Q: The target is a protein tyrosine phosphatase from Lactobacillaceae: MKVIFVCLGNICRSPMAEAMFKKMVAEAGLADQITIGSAGTSNIAEGSPADSRTKAILDKYHIKDDGMIARQLQDRDYYDADYIIAMDQMNVRDAKDMAPAGLENKVHGIFKATPGKENCYIVDPWITHRFQDTYDSLSEALPNWLAKLKKEIK
The starting design is a 69-residue minibinder: MTAEEYREEVFERLYDAFEEFSEERHQKRKRGEATEEDEEKLQTFLRLLYLISTGDLTREELDEILRLV

Here is the predicted structure of the unmutated complex.
């Protein structure tokens, strides 16, 4: 099973989500069954490491930074992934627009698996500068995604 | 207003304009009306946002960006 987290530039939200989810999947004993990546809807930051403020949050919570490098979402990602999980409504819209025909339904918002919050999103910390809020939102959303994927693996 | 505060103000205004244009382009695309000029403008927004985020721009360059939005 493969999951790709997506935001605009792949330096703030989606690298944080990737790193956090990798740790959660490993702690659940599922690292050999769930592959995790991230990408951006744009190529604007291509080749850049994760934002230093994202790395600071990961360090604060002792989450391994695997040297993630920004890249744009490509057609291959849609064929390979089971879930493409986008951070905000613009990311969902754009990831669906970019999808090869018939693969648009692989794209979901970050809170889609969270009961009662399915239409909630994570605002871009490029604007807010509140990277802790990003972490807090992901801490709420990601366990619900893990629970969903566990059921589907069985 | 400090230089940092001004840079953040310009970034926020440009980001808002980018989001609005991005939605407008999406609607045009659904109607079959999107153009290559629209795509070029979208990429210009993104490039300017990235340049501002690096902190490399002068006050005059930031003022110029505001005149475009």
């Amino acid at each position: 099973m493969k999951v790709i987290f997506v935001c605009l530039g792949n330096i703030c939200r989606s690298p944080m989500a990737e790193a956090m989810f990798k740790k959660m999947v490993a702690e659940a004993g599922l690292a050999d069954q769930i592959t995790i990546g991230s990408a951006g809807t744009s190529n604007i930051a291509e080749g850049s490491p994760a934002d230093s403020r994202t790395k600071a949050i990961l360090d604060k919570y002792h989450i391994k930074d695997d040297g993630m490098i920004a890249r744009q979402l490509q057609d291959r990602d849609y064929y390979d992934a089971d879930y493409i999980i986008a951070m905000d409504q613009m990311n969902v819209r754009d990831a669906k627009d970019m999808a090869p025909a018939g693969l648009e339904n692989k794209v979901h918002g970050i809170f889609k698996a969270t009961p009662g919050k399915e239409n909630c999103y994570i605002v871009d910390p490029w604007i807010t500068h509140r990277f802790q809020d990003t972490y807090d939102s992901l801490s709420e959303a990601l366990p619900n995604w893990l629970a969903k994927l566990k059921k589907e693996i069985k | 207003m400090t230089a940092e505060e001004y840079r953040e103000e310009v970034f926020e205004r440009l980001y808002d304009a980018f989001e609005e244009f991005s939605e407008e382009r999406h609607q045009k695309r659904k109607r079959g009306e999107a153009t290559e000029e629209d795509e070029e403008k979208l990429q210009t927004f993104l490039r300017l946002l990235y340049l501002i985020s690096t902190g490399d721009l002068t006050r005059e360059e930031l003022d110029e960006i505001l005149r475009l939005v």
How does it sit?

A: Binder helix 1 runs from the target's H129, past W126, I127, L8 and M90, to polar contacts with R93 and D97. Helix 2 rests against the target's L8, I44, A45, S48 and W126. All structures and binding effects here are computed rather than measured, and may be mistaken. Every mutation is made in the binder, on the best design so far, called the incumbent.

Q: S22, in helix 1, hydrogen-bonds to the target's R93. What does S22→D do?

A: Predicted binding is far weaker. Aspartate forms a salt bridge with R93 but sits near the target's D94, and repulsion probably outweighs the gain. Binder R25 also comes near the like-charged R93, and binder F18 loses the target's L8.

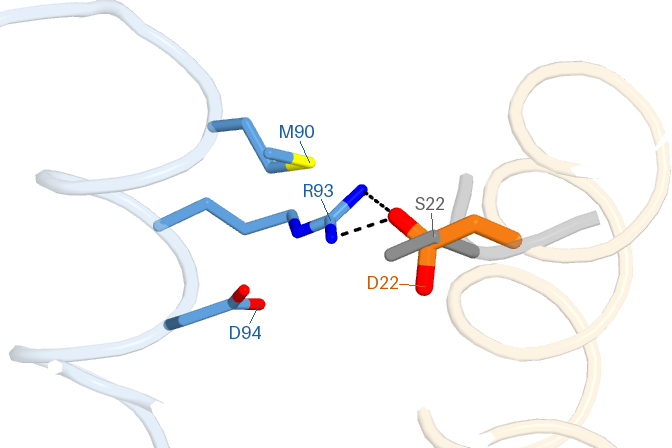
S22→D near the target's M90, R93 and D94, with the old side chain gray, the new one orange and target residues blue. Throughout, dashed lines are the polar contacts of just the one model drawn; the text goes by what most predictions agree on, which may be fewer bonds.

Q: E8, early in helix 1, rests against the target's H129. How does E8→D fare?

A: It is superior by the score and becomes the incumbent. The shorter aspartate only grazes H129, so that contact seems dispensable, though the contacts don't explain the gain.

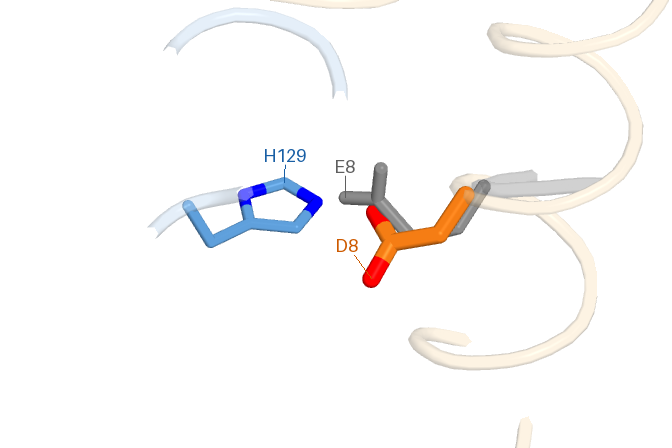
E8→D beside the target's H129.

Q: What about S22→V, replacing the serine that bonds to the target's R93?

A: Predicted affinity falls sharply, and no reliable binding arrangement emerges. Valine cannot make that hydrogen bond, and its branched shape may crowd this polar spot.

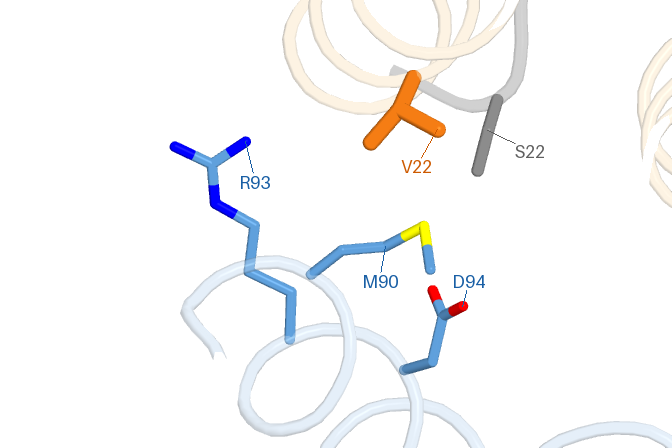
S22→V with the target's M90, R93 and D94.

Q: In helix 2, L49 lies against the target's W126. What follows from L49→V?

A: The variant is far inferior by the score, and its placement is uncertain. Valine is shorter and less suited to a helix, so it may cover the tryptophan poorly.

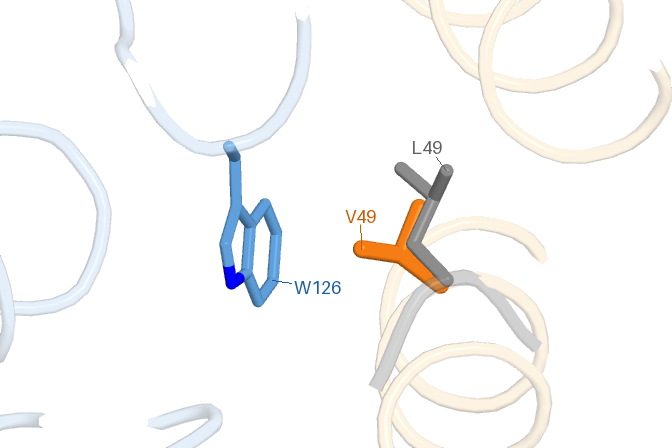
L49→V, laid onto the earlier design's pose, beside the target's W126.

Q: And L49→I, against that same tryptophan?

A: It is predicted to bind more weakly. Isoleucine still meets W126, and binder L46 gains the target's S42, but binder E12 and Y15 lose the target's I127 and W126, respectively. Branching next to the backbone, a trait shared with valine, may disturb the fit.

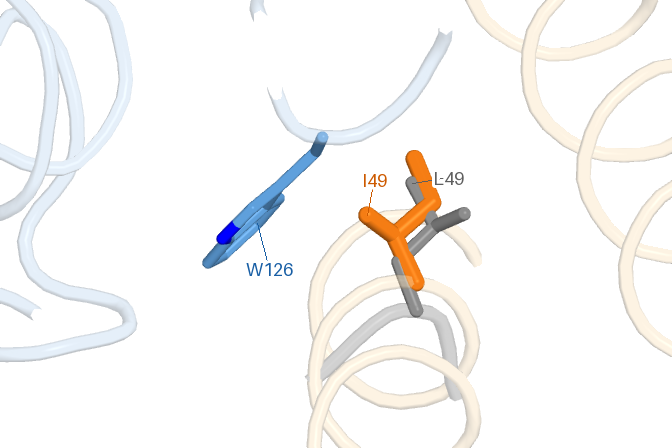
L49→I against the target's W126.

Q: Y50, in helix 2, contacts the target's I44, A45 and W126 and hydrogen-bonds to its S48. What happens with Y50→Q?

A: Predicted binding is much weaker, with no trustworthy pose. Glutamine can form hydrogen bonds, but probably cannot replace a broad ring on this largely nonpolar patch.

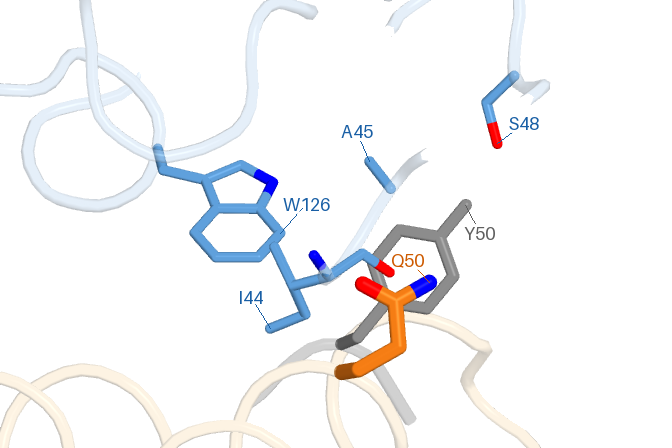
Y50→Q among the target's I44, A45, S48 and W126.

Q: How does Y50→W do on that patch?

A: Predicted affinity rises, and this becomes the incumbent, with D8 retained. Tryptophan gives up the S48 bond, keeps the other contacts and reaches the target's I11. Covering more nonpolar surface appears to be worth more than the hydrogen bond.

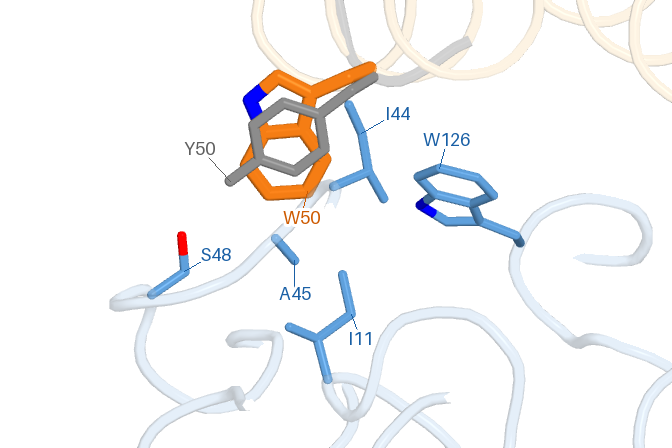
Y50→W among the target's I11, I44, A45, S48 and W126.

Q: E20, in helix 1, has no lasting contact with the target. What comes of E20→A?

A: Predicted binding is essentially unchanged, so the incumbent stays. Alanine makes no steady contact either, and binder Y15 loses the target's L8 at no evident cost.

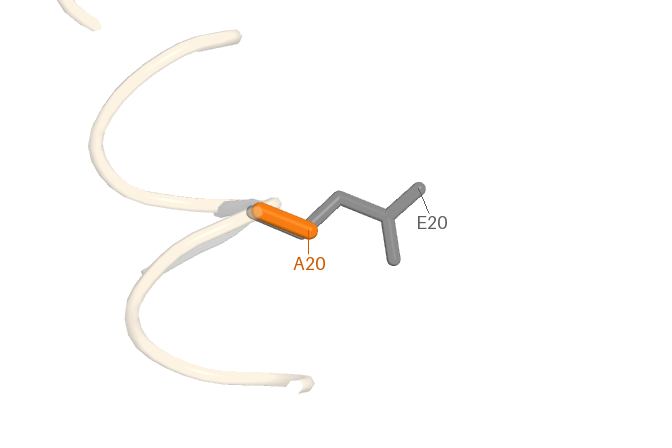
E20→A, with no target residue close enough to draw.

Q: F11, in helix 1, now touches the target's W126 and I127. What does F11→L do?

A: Predicted affinity falls. Leucine keeps I127 but loses W126, suggesting that the ring's reach matters. Binder L46 also trades the target's L8 for S42, and binder D8 gains a hydrogen bond to H129.

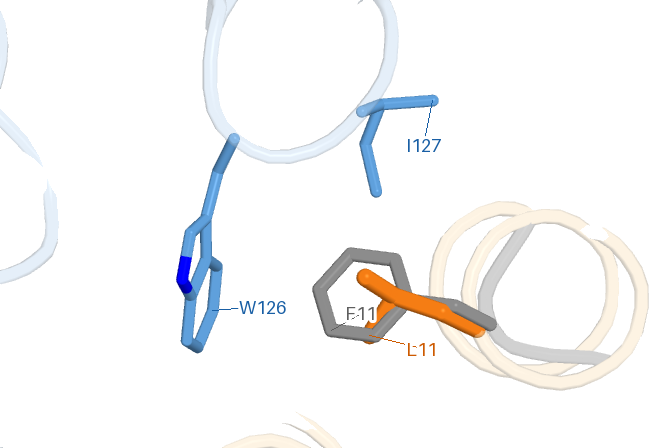
F11→L beside the target's W126 and I127.

Q: L49 still contacts the target's W126. How does L49→V fare with W50 next door?

A: It is again far inferior by the score. This time valine is seen touching W126, but binder Y15 loses the target's L8 and W126, and binder E12 loses I127. As with isoleucine, the change seems to unsettle helix 1.

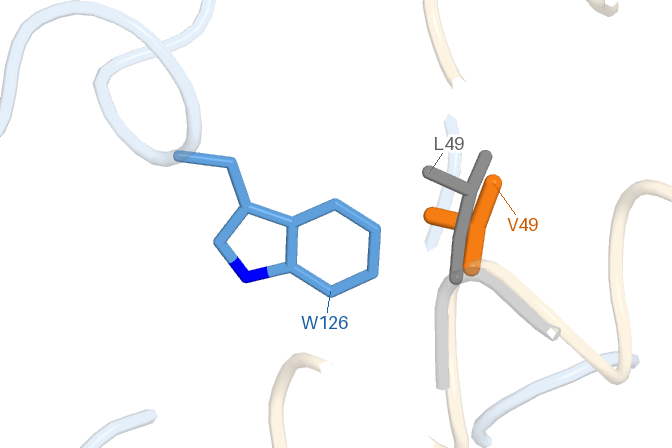
L49→V next to the target's W126.

Q: F45, in helix 2, makes no persistent target contact. What about F45→L?

A: The two are about level by the score, and F45 stays. Leucine also lies outside the interface, which likely explains the tolerance. Binder R47 picks up the target's I44, while binder Y15 loses L8.

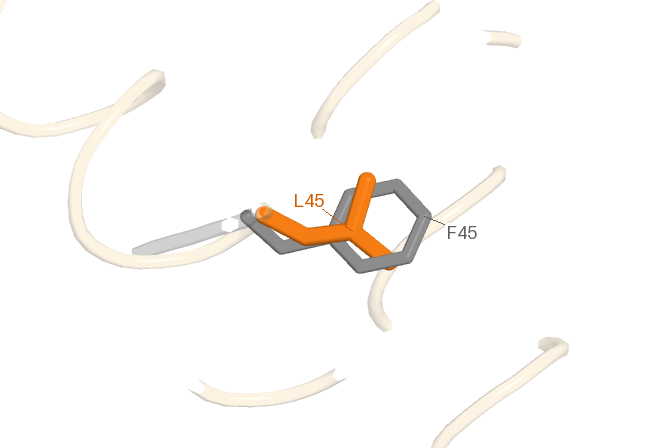
F45→L, with no target residue near enough to show.

Q: W50 spans the target's I11, I44, A45 and W126. What is the effect of W50→I?

A: The variant is predicted to bind more weakly. Isoleucine holds I44 and W126 but misses I11 and A45, and binder Y15 loses the target's L8. Being nonpolar apparently isn't enough without breadth.

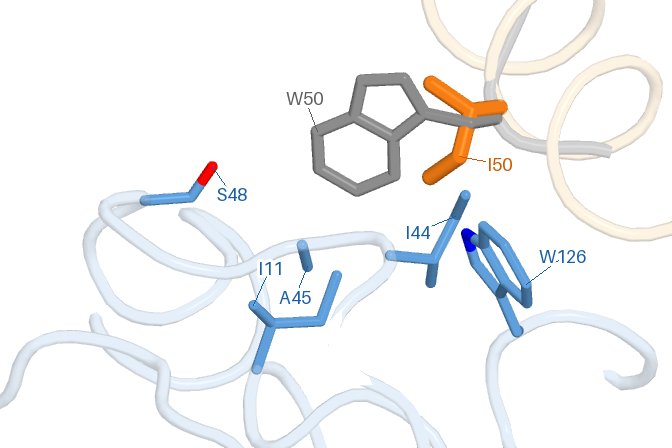
W50→I amid the target's I11, I44, A45, S48 and W126.

Q: E12, in helix 1, leans on the target's I127. What happens with E12→Q?

A: Predicted affinity hardly moves, and E12 is kept. Glutamine only brushes I127, so neither the charge nor the closer contact seems important.

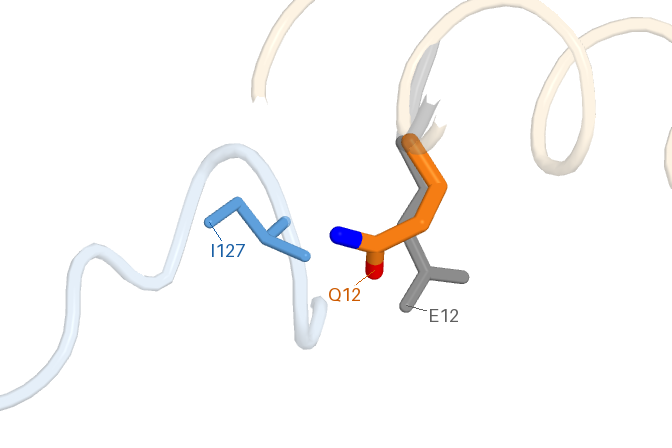
E12→Q beside the target's I127.

Q: D8 just grazes the target's H129. And D8→N?

A: Predicted binding is about the same, so D8 remains. Asparagine touches H129 just as lightly, hinting that aspartate's edge over glutamate has more to do with length than charge.

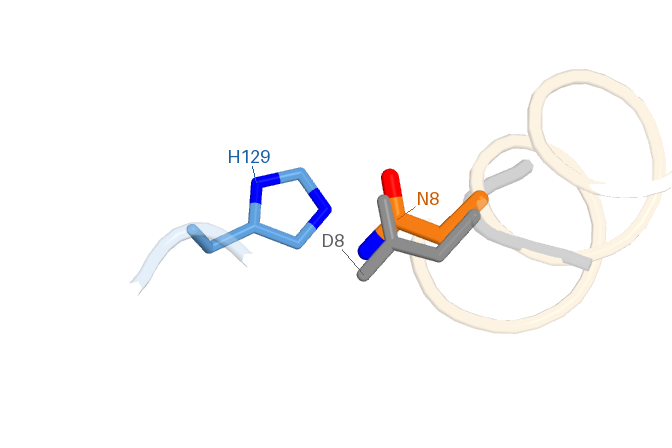
D8→N near the target's H129.

Q: What does F11→Y do, where phenylalanine meets the target's W126 and I127?

A: Predicted affinity drops steeply. Tyrosine keeps both contacts, and binder D8 gains a hydrogen bond to H129. However, binder Y15 loses its hydrogen bond to the target's D124 and its contact with L8, and binder E12 loses I127. The added hydroxyl may push these neighbors out of place.

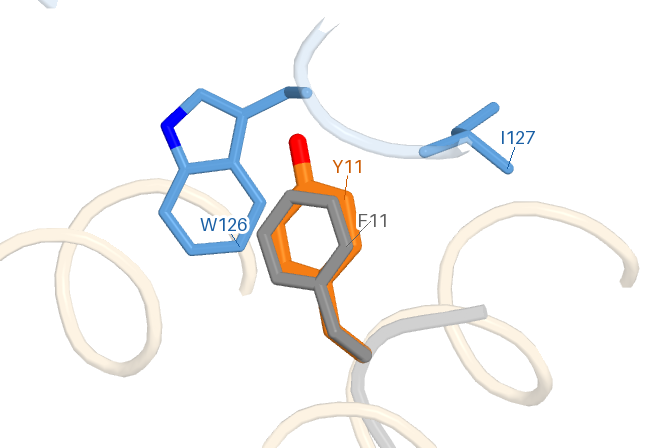
F11→Y against the target's W126 and I127.

Q: F18, midway along helix 1, touches the target's L8 and M90. How does F18→L compare?

A: It is inferior by the score. Leucine keeps only M90, which binder Y15 and S22 now also touch, and binder E19 comes near the target's like-charged D88. The smaller side chain probably cannot span both nonpolar residues.

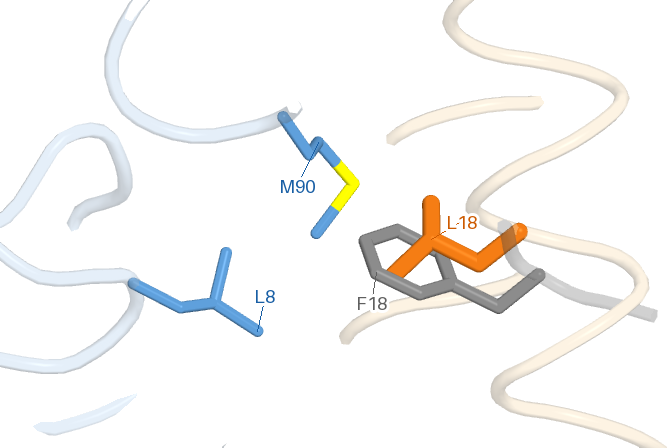
F18→L with the target's L8 and M90.

Q: H26, late in helix 1, lies against the target's R93 and hydrogen-bonds to its D97. What follows from H26→D?

A: It is predicted to bind far more weakly, with no dependable placement. Aspartate would put a negative charge beside D97, likely turning a hydrogen bond into repulsion.

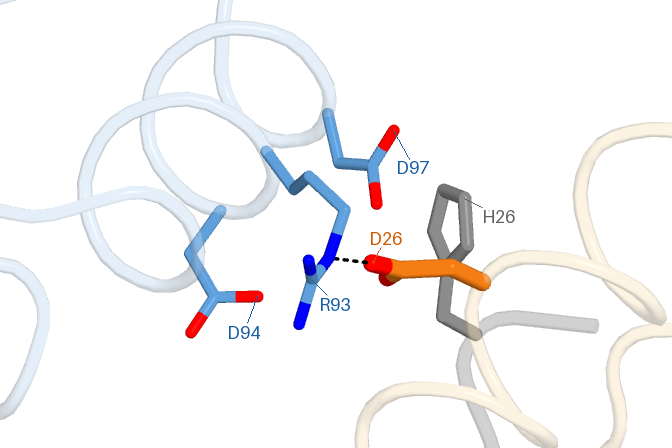
H26→D near the target's R93, D94 and D97.

Q: E23, in helix 1, forms a salt bridge with the target's R93. What about E23→K?

A: Predicted binding is weaker. Lysine scarcely contacts R93, although binder H26 gains packing against the target's D97. Reversing the charge removes the salt bridge, the likely cause.

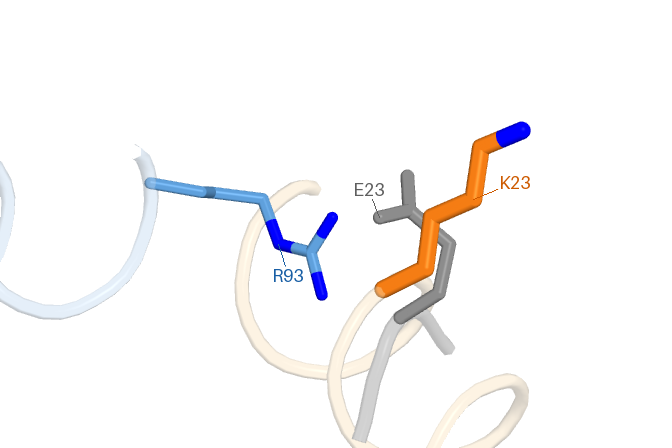
E23→K beside the target's R93.

Q: What does W50→N do, where tryptophan covers the target's I11, I44, A45 and W126?

A: Predicted affinity falls a long way, and the binder has no convincing pose. Like glutamine, asparagine is presumably too small and polar for this patch.

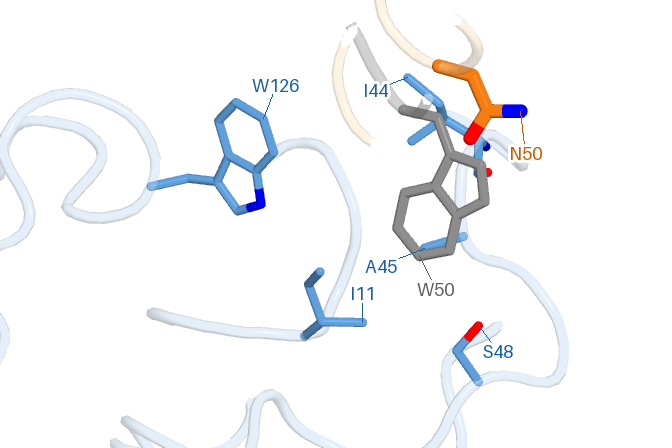
W50→N among the target's I11, I44, A45, S48 and W126.

Q: Which design is best overall?

A: The incumbent, carrying E8→D and Y50→W: MTAEEYRDEVFERLYDAFEEFSEERHQKRKRGEATEEDEEKLQTFLRLLWLISTGDLTREELDEILRLV
It is predicted to bind far more tightly than the starting design, and its interface is modelled with confidence.

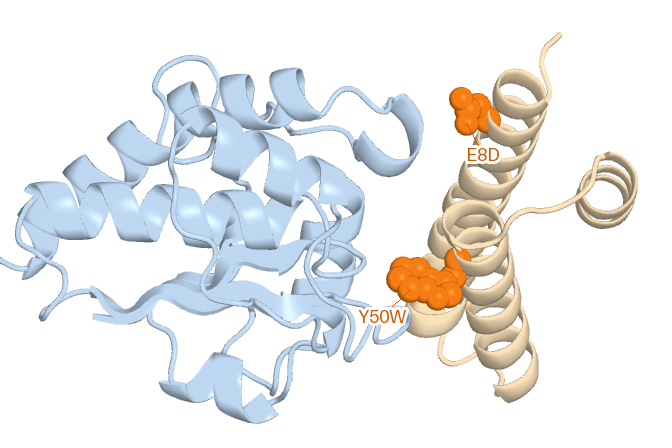
The final complex, with the target pale blue, the binder pale orange and the side chains that differ from the start as orange spheres.

Q: What does this target want from a binder?

A: The predictions favor a closely fitted nonpolar cluster around the target's W126. Binder position 50 does best with a large aromatic: tryptophan beats tyrosine and isoleucine, while polar amides fare very poorly. Position 49 prefers leucine to isoleucine or valine. Phenylalanine is favored at 11, over both leucine and tyrosine, and at 18, where it spans the target's L8 and M90.

At the polar end, the predictions favor serine at 22 and glutamate at 23, both facing the target's R93, and histidine at 26, bonding to its D97. Avoid valine at 22, a positive charge at 23, and aspartate at 22 or 26, where the target's own acids lie close.

Binder Y15, R29 and L46 also contribute steady contacts, though no trial varies them. Position 8 seems to prefer a short polar side chain, while 12, 20 and 45 tolerate the mutations tried.